Researcher: How can an antibody grip a largely helical surface where greasy side chains lie among charged ones? The target is a Citrus histidine-containing phosphotransfer protein.

Target sequence: MEALRQQISAMRQSFFDEDILDTHIFQLEQVEHISDPSLFEDFVNVYLRDSTKTLAIIEEEIANNPVNYMDLDKYFHQLKSSSNCIGANKVVNEAKKAIELCKEENLEAAKASFEKMKVEHTTLKTKLQAYLEVK

Starting antibody Fv: VH: EVQLQQSGAELVRPGASVKLSCTASGFTSTFDLSHWVKQRPEQGLEWIGRIFPGNGRTRYAPKFQDKATITADTSSNTAYLQLSSLTSEDTAVYYCTRGFDYFFAAFAYWGQGTTLTVSS VL: DIQMTQTTSSLSASLGDRVTISCRASQDIRGYLNWYQQKPDGTVKLLIYYASNLQSGVPSRFSGSGSGTDYSLTISNLEQEDIATYFCQQGFGLPLTFGGGTKVEIK

Predicted complex (target, then binder):
């Protein structure tokens, strides 16, 4: 039990040290009596489900010829909004860049930003899933 | 700014069921919990329960576990409260609330209230 | 369930008075106490959250204090628009529960 608690604490700290996730979502775990104990897991699972779906839609849309910049802008905003709600700052920052590049209709730069966004999201997803497994 | 618009007053007979609605406009999130609160003059305010619209998971006060059913439609930003097997004890004003504050469990935004009258 | 008690159900005060409304919990709620204002027309607004934090847009004449089981809401300079019923609500545990309310009237 003590070794497991130390592992969970170290994993939680690594999210902050690597600037992957801010402290907001973890506050639910610290106040277990107030919130439904499953709210943290519910938030994480809903975020991962919805963000993965949105990224898949962007993958399809960004490959179109011609690209519909209005649709891309909509999906980047959806990803930005949900990522901001859980404090996934690196994903938020890439979504902000992609939104601006879509406004400029700079497709090659937007594709590059989207590739970085997928990397950051994969890192986040892997760490969050590992955290839920141990918890 | 979030605004919550509730459905109109209801007059129903004992034994029936009713479904009340609450539609949010303005900035909303699938992470915003949606709550329902009952008010009777002599009983004050009672928390009925809540729904997490992101996955539809509900929590109810034990008193309402077999009386109330809370649902949500995220495409229309609407939450619903269904009350079954109505009695005179269900005559009340029903408020919906919305807005995220999981840490404090505070009700930041309130609808205007829906009056339900159960009369034979 | 956590019982919330507002022993004063009604009070009358003059314009300009300092009014204090009390709320007591049946157990330690660790500051997770919120205050609401319900106007006569039924409109409800959050005033104070987490015992002492003023909600955005709420006049600074409203303040909250307390800890453990004992909490209070203070209106430092009662105004006509403050005619309302005030409810405390604990956010510490489920089911969420409210006090019985304190109605404030002008003498």
């Amino acid at each position: 039990m003590e070794a497991l608690r130390q592992q969970i604490s170290a994993m939680r700290q690594s999210f902050f040290d690597e600037d992957i996730l801010d402290t907001h979502i973890f506050q639910l775990e610290q106040v277990e009596h107030i919130s439904d104990p499953s709210l943290f897991e519910d938030f994480v699972n809903v975020y991962l489900r919805d963000s993965t779906k949105t990224l898949a839609i962007i993958e399809e849309e960004i490959a179109n010829n011609p690209v519909n910049y209005m649709d891309l802008d909509k999906y980047f905003h959806q990803l930005k909004s949900s990522s901001n709600c859980i404090g996934a700052n690196k994903v938020v920052n890439e979504a902000k860049k992609a939104i601006e590049l879509c406004k400029e209709e700079n497709l090659e730069a937007a594709k590059a930003s989207f590739e970085k966004m997928k990397v950051e999201h994969t890192t986040l997803k892997t760490k969050l899933q590992a955290y839920l497994e141990v918890k | 700014e979030v605004q919550l618009q509730q459905s109109g007053a209801e007059l129903v007979r004992p034994g029936a069921s009713v479904k009340l609605s609450c539609t949010a406009s303005g900035f909303t999130s699938t992470f915003d919990l949606s709550h329902w609160v009952k008010q009777r003059p002599e009983q004050g305010l009672e928390w009925i329960g809540r729904i997490f619209p992101g996955n539809g998971r509900t929590r109810y006060a034990p008193k309402f576990q077999d009386k109330a059913t809370i649902t949500a439609d995220t495409s229309s930003n609407t939450a619903y409260l269904q009350l079954s097997s109505l009695t005179s004890e269900d005559t009340a004003v029903y408020y919906c609330t919305r807005g995220f504050d999981y840490f404090f469990a505070a009700f930041a935004y309130w609808g205007q209230g829906t009056t339900l009258t159960v009369s034979s | 369930d956590i019982q919330m008690t507002q022993t004063t159900s009604s009070l009358s005060a003059s314009l300009g008075d300092r009014v204090t409304i009390s709320c007591r919990a049946s157990q330690d709620i660790r500051g997770y106490l919120n205050w609401y204002q319900q106007k006569p027309d039924g409109t409800v607004k959050l005033l104070i959250y987490y015992a002492s934090n003023l909600q955005s847009g709420v006049p600074s004449r409203f303040s909250g204090s307390g800890s453990g089981t004992d909490y209070s809401l203070t209106i430092s300079n009662l105004e006509q628009e403050d005619i309302a019923t005030y409810f405390c609500q604990q956010g510490f545990g489920l089911p969420l529960t409210f006090g019985g309310g304190t109605k404030v009237e002008i003498k």

Modeller: All structures and binding outcomes here are computed, not measured. Numbering is sequential along each chain. HC and LC mark the antibody's heavy and light chains; unlabelled residues are the target's.

Researcher: Does it bind better with HC Ser29Thr, HC Phe31Leu, HC Tyr102Ile and LC Gly91Ser?

Modeller: Yes, it is predicted to, and this becomes the working design. In CDR-H1, HC Thr29 settles against Ser82 and Cys85, while HC Leu31 trades Ile86 for Val46, keeping Phe43 and Tyr47. HC Ile102 retains Phe43 but loses Leu28; LC Ser91 makes no lasting contact. Leucine may suit this hydrophobic patch, though no edit is isolated.

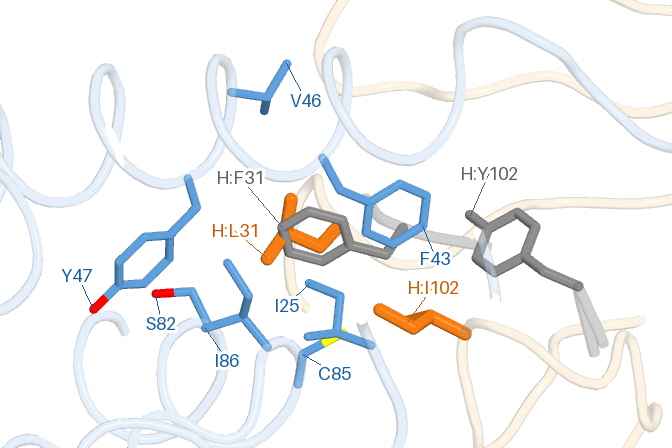
HC Phe31Leu and HC Tyr102Ile near Phe43, Val46 and Tyr47, with old side chains gray, new ones orange and target residues blue. Throughout, dashed lines are the polar contacts of just the one model drawn; the description keeps to bonds found in a majority of the models.

Researcher: What happens with HC Leu31Ala, HC Arg50Ser, HC Asn55Trp and HC Phe104Arg?

Modeller: Predicted binding falls sharply, and no reliable complex emerges. Shortening HC Leu31 plausibly empties the hydrophobic patch, and serine cannot replace HC Arg50's salt bridge to Asp36.

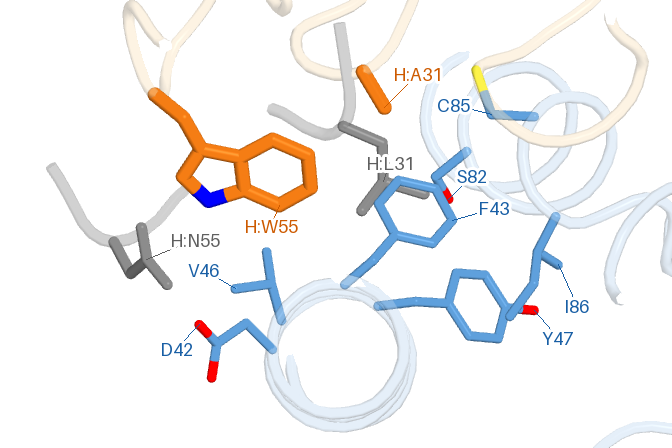
HC Leu31Ala and HC Asn55Trp near Phe43, Val46 and Tyr47.

Researcher: Would HC Leu33Phe, HC Phe103Ile, HC Phe104Tyr and LC Gly93Ala strengthen the grip?

Modeller: No, modelled binding stays roughly level, so the working design stands. HC Phe33 still meets Leu39, and HC Ile103 keeps Gln27 and Leu28 while adding His24. HC Tyr104 and LC Ala93 only graze the target.

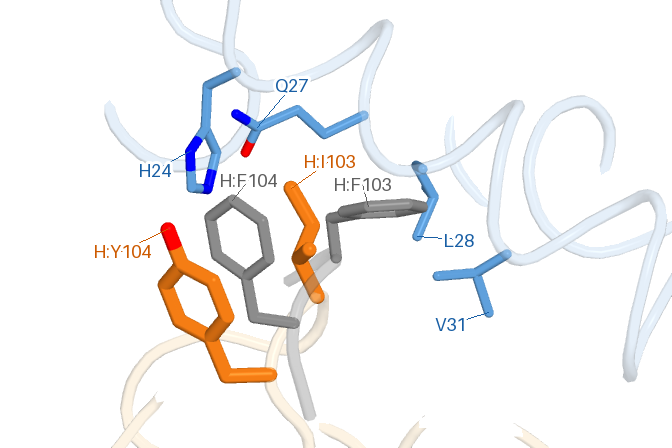
HC Phe103Ile and HC Phe104Tyr near His24, Gln27 and Leu28.

Researcher: True or false: HC Phe27His, HC Phe52Trp, HC Asp101His and HC Phe104Thr change binding very little.

Modeller: False; predicted binding deteriorates. HC His27 gains hydrogen bonds to His77 and Ser81, and HC Trp52 keeps Asp42, Phe43 and Val46. But HC Gly54 loses its backbone bond to Arg49 and HC Asn55 leaves Val46, perhaps because the larger ring displaces CDR-H2.

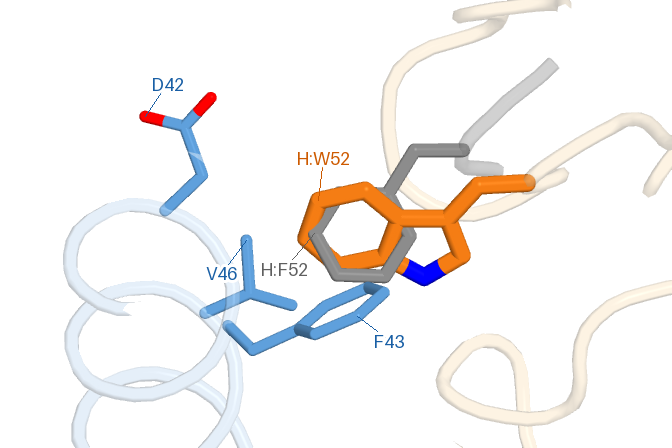
HC Phe52Trp beside Asp42, Phe43 and Val46.

Researcher: Is binding better with HC Asn55Arg, HC Ile102Leu, LC Tyr32Met and LC Gly93Lys?

Modeller: No, the prediction is far worse, with no dependable placement. HC Asn55, HC Ile102 and LC Tyr32 had rested on Val46, Phe43 and Val31 respectively, but which change matters is unresolved.

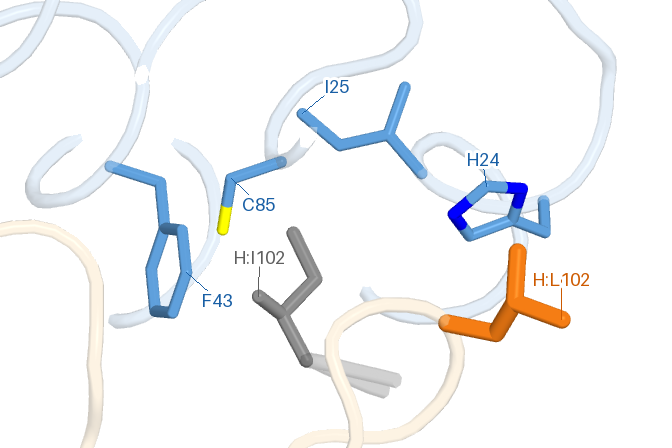
HC Ile102Leu, laid onto the earlier design's pose, near His24, Phe43 and Cys85.

Researcher: Suppose we introduce HC Arg50Phe, HC Phe52Tyr, LC Tyr32Asp and LC Ser91Arg.

Modeller: Computed binding drops steeply, and the arrangement is uncertain. Phenylalanine cannot form HC Arg50's salt bridge to Asp36, and aspartate seems a poor replacement for LC Tyr32's ring against Val31. Individual effects remain hidden.

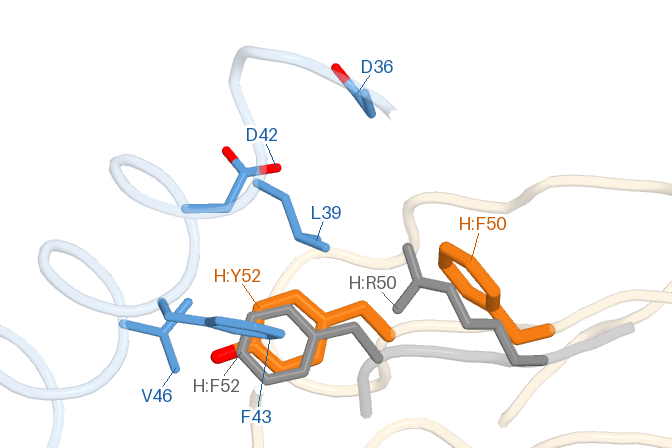
HC Phe52Tyr and HC Arg50Phe near Asp36, Leu39 and Phe43.

Researcher: Would HC Ser34Ala, HC Phe103Pro, HC Phe104Tyr and LC Gly93Ser tighten the hold?

Modeller: Yes, predicted binding strengthens, and all are carried forward. In CDR-H3, HC Pro103 exchanges Leu28 for His24, and HC Tyr104 hydrogen-bonds to Gln27, where phenylalanine had no stable contact. That tyrosine also appeared in the neutral mutant, so proline may help position it. The other edits leave their contacts unchanged.

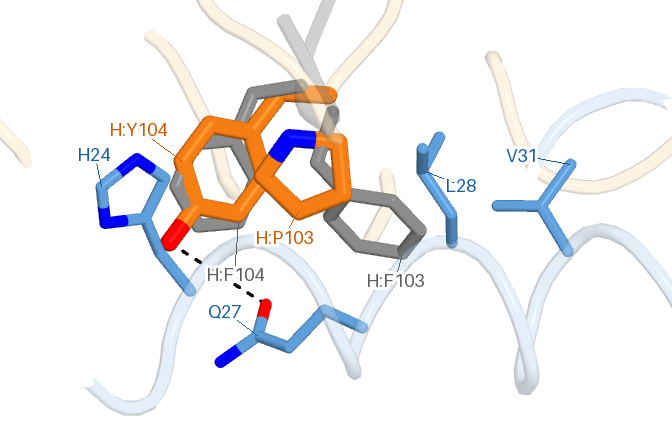
HC Phe103Pro and HC Phe104Tyr near His24 and Gln27.

Researcher: True or false: HC Thr30His, HC Arg50Ser, HC Arg59Thr and LC Ser93Met make little difference.

Modeller: False; modelled binding worsens, and the mutant is dropped. HC Thr30's hydrogen bond to Asp50 disappears, as do the salt bridges from HC Arg50 and HC Arg59 to Asp36. LC Met93's new packing on Ile34 apparently cannot compensate.

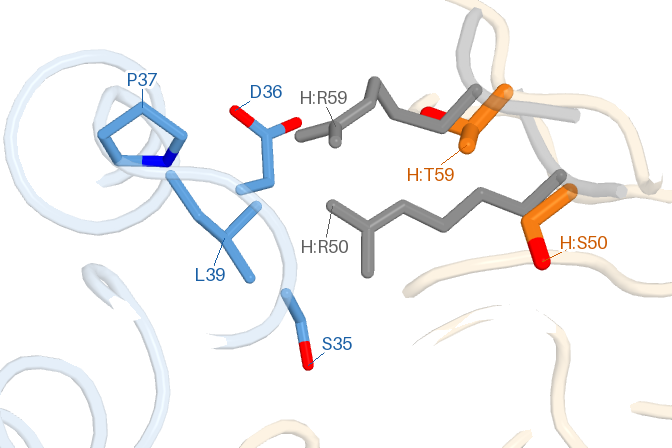
HC Arg59Thr and HC Arg50Ser near Ser35, Asp36 and Leu39.

Researcher: Do HC Leu33Ile and HC Phe52Tyr improve binding?

Modeller: No, it is predicted to be worse. HC Ile33 keeps Phe43 but loses Leu39, possibly because it branches closer to the backbone. HC Tyr52 retains phenylalanine's partners, yet HC Leu31 slips off Val46 and HC Thr30 loses Asp50.

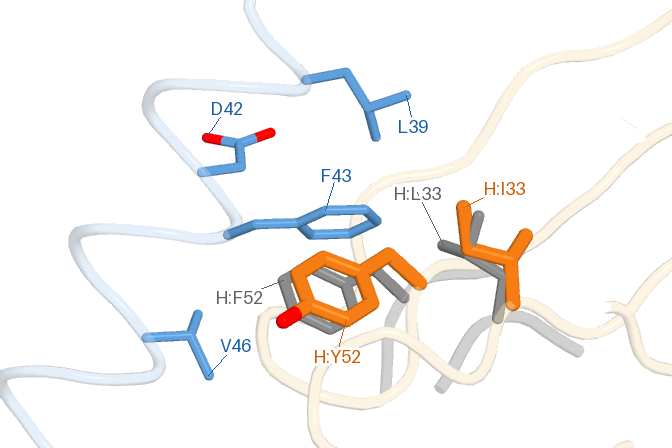
HC Phe52Tyr and HC Leu33Ile near Leu39, Phe43 and Val46.

Researcher: What follows from HC Gly54Asn, HC Arg59Phe, LC Tyr32Asn and LC Phe92Leu?

Modeller: Expected binding decreases, and the antibody shifts. HC Asn54 meets Val46 but loses the backbone bond to Arg49, and HC Phe59 forfeits the Asp36 salt bridge. The smaller LC side chains give up packing on Val31 and Ile34.

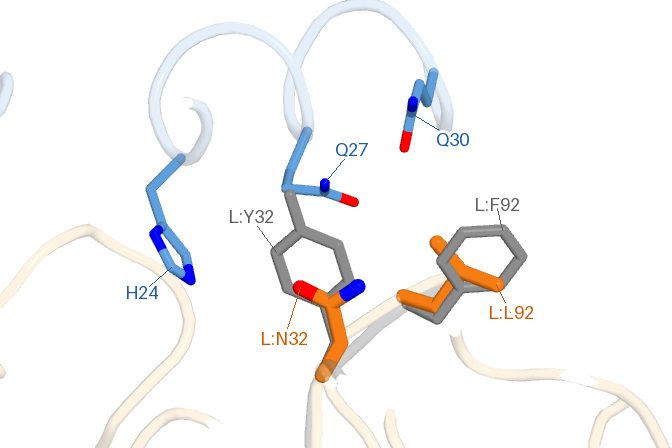
LC Phe92Leu and LC Tyr32Asn near Gln27 and Gln30, with the old binder laid onto the new pose.

Researcher: Would HC Phe52Tyr, HC Thr58Ala, LC Ser52Asp and LC Leu94Ile strengthen the grip?

Modeller: No, the modelled grip weakens. HC Ala58 and LC Asp52 make no lasting contact, and LC Ile94 still meets Ser35. With HC Tyr52, HC Leu31 again leaves Val46, though it gains Phe43 and Ile86. The added hydroxyl may disturb that neighbourhood.

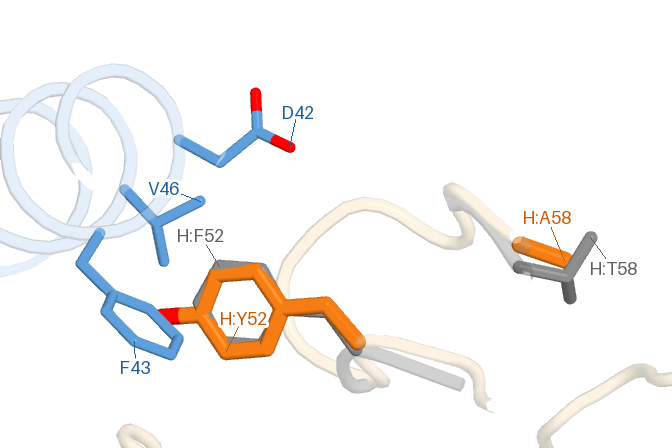
HC Phe52Tyr and HC Thr58Ala with Asp42, Phe43 and Val46.

Researcher: True or false: HC Leu33Met and LC Ser91Arg barely alter binding.

Modeller: False; predicted binding improves, giving a new working design. HC Met33 keeps Leu39 and Phe43. In CDR-L3, where serine only brushed Val31, LC Arg91 forms a salt bridge to Glu32, which HC Arg50 now joins. That pairing plausibly outweighs HC Ile102's lost packing. The same LC arginine appeared in a much weaker mutant, so its companions evidently matter.

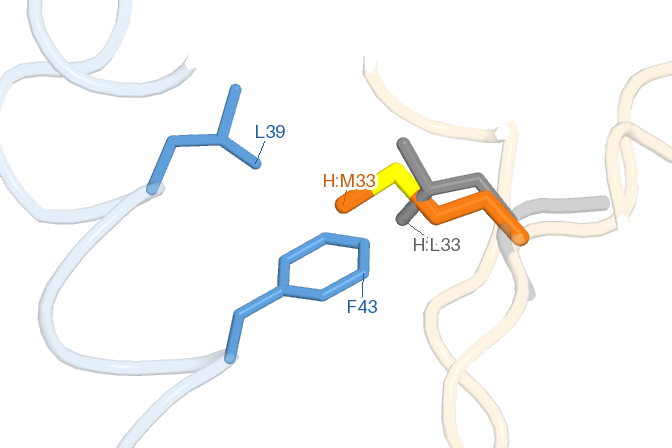
HC Leu33Met beside Leu39 and Phe43.

Researcher: Is binding better with HC Thr29Ser, HC Arg59Ile, HC Tyr104Arg and LC Leu94Ile?

Modeller: No, it is computed to be worse. HC Ile59 touches Asp36 but cannot pair with its charge, and HC Arg104 abandons His24 and Gln27. LC Ile94 keeps its packing but loses the backbone hydrogen bond to Ser35.

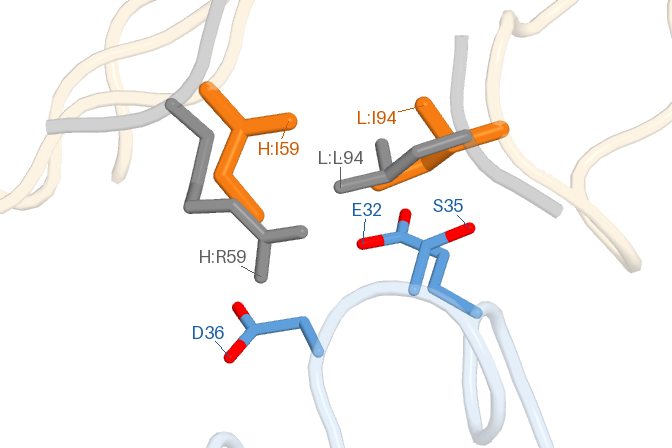
LC Leu94Ile and HC Arg59Ile near Glu32, Ser35 and Asp36.

Researcher: What happens with HC Gly54Asn and LC Leu94Thr?

Modeller: Predicted binding decreases greatly. HC Asn54 keeps the Arg49 bond and adds Val46 and Asp50, while LC Thr94 retains Glu32 but loses Ser35. The contacts hardly explain so large a fall; the loop may need glycine's backbone freedom.

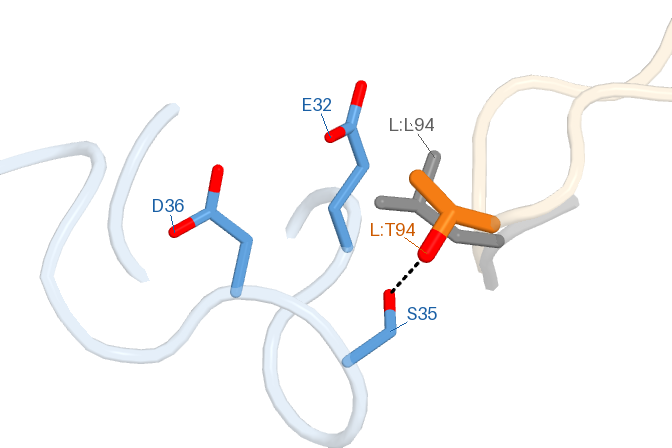
LC Leu94Thr near Glu32, Ser35 and Asp36.

Researcher: Would HC Leu31Thr and LC Leu94Arg strengthen the hold?

Modeller: No, the modelled hold is much weaker. Smaller, more polar HC Thr31 keeps Phe43 and Tyr47 but loses Val46, Ser82 and Cys85. LC Arg94 hydrogen-bonds to Ser35's backbone but gives up leucine's packing. Both positions seem to want nonpolar bulk.

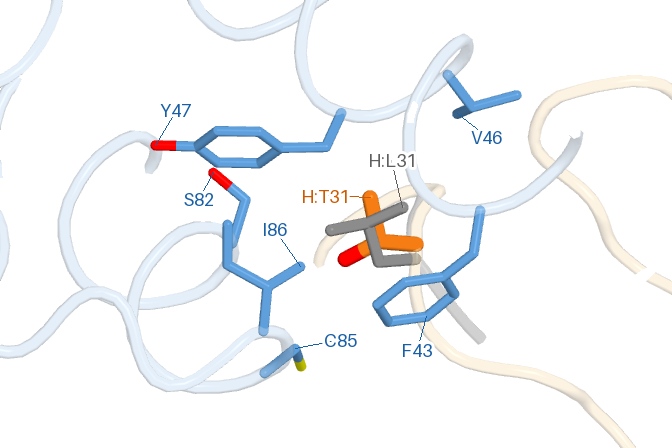
HC Leu31Thr near Phe43, Val46, Tyr47 and Cys85.

Researcher: True or false: HC Leu31Ile, HC Pro103Arg, HC Tyr104Phe and LC Tyr32Arg leave binding much the same.

Modeller: False; predicted binding deteriorates. HC Ile31 loses Phe43, and HC Phe104 loses Gln27. HC Arg103 leaves Phe43 and Cys85 for a salt bridge to Asp22 and packing nearby, while LC Arg32 keeps tyrosine's partners. A new charge pair is evidently no guarantee.

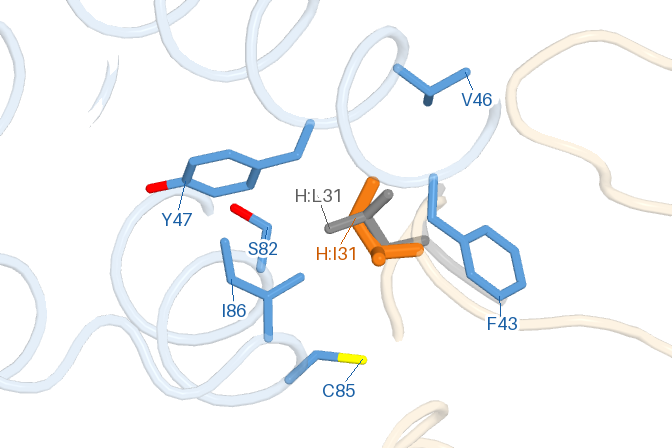
HC Leu31Ile near Phe43, Val46 and Tyr47.

Researcher: Does it bind better with HC Thr29Ser and LC Arg91Gly?

Modeller: No, the prediction is worse. HC Ser29, like threonine, only skims the target. Glycine removes LC Arg91's salt bridge to Glu32, and HC Arg50's goes too. HC Ile102 regains Leu28 and Phe43, yet binding is still expected to suffer, which suggests the charge pairing matters more.

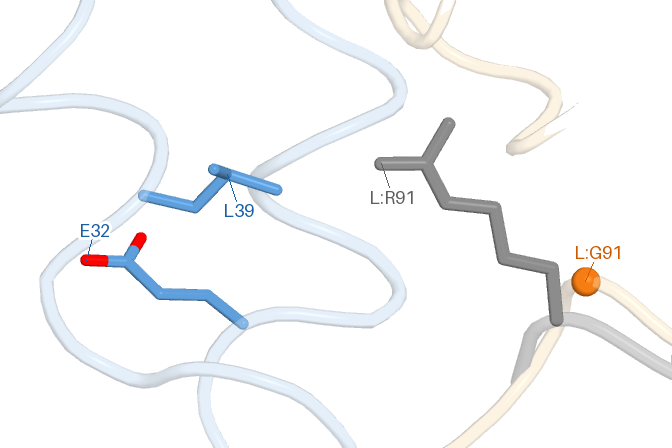
LC Arg91Gly near Glu32 and Leu39.

Researcher: Which design is best overall, and what does this target want?

Modeller: The working design from HC Leu33Met and LC Ser91Arg has a confidently modelled interface and is predicted to bind far better than the start.

Final sequence: VH: EVQLQQSGAELVRPGASVKLSCTASGFTTTLDMAHWVKQRPEQGLEWIGRIFPGNGRTRYAPKFQDKATITADTSSNTAYLQLSSLTSEDTAVYYCTRGFDIPYAAFAYWGQGTTLTVSS VL: DIQMTQTTSSLSASLGDRVTISCRASQDIRGYLNWYQQKPDGTVKLLIYYASNLQSGVPSRFSGSGSGTDYSLTISNLEQEDIATYFCQQRFSLPLTFGGGTKVEIK

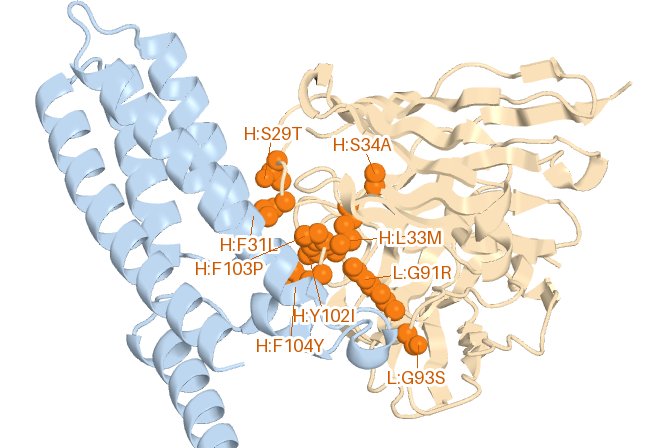
The whole final complex, with the target pale blue, the binder pale orange and side chains differing from the start as orange spheres.

Modeller: Although edits always came in groups, the predictions favor nonpolar cover for the helical patch around Leu39, Phe43, Val46 and Tyr47, supplied by HC Leu31, HC Met33 and HC Phe52. They favor arginines facing the acidic stretch: HC Arg50 and LC Arg91 at Glu32, and HC Arg50, HC Arg57 and HC Arg59 at Asp36. Around these, they favor HC Thr30's hydrogen bond to Asp50, HC Gly54's backbone against Arg49, HC Pro103 followed by HC Tyr104 near Gln27, and nonpolar packing from LC Tyr32 on Val31 and LC Leu94 on Ser35.

They disfavor neutralizing the arginines that pair with Glu32 and Asp36, shrinking HC Leu31, enlarging HC Phe52 or HC Gly54, and making LC Leu94 polar.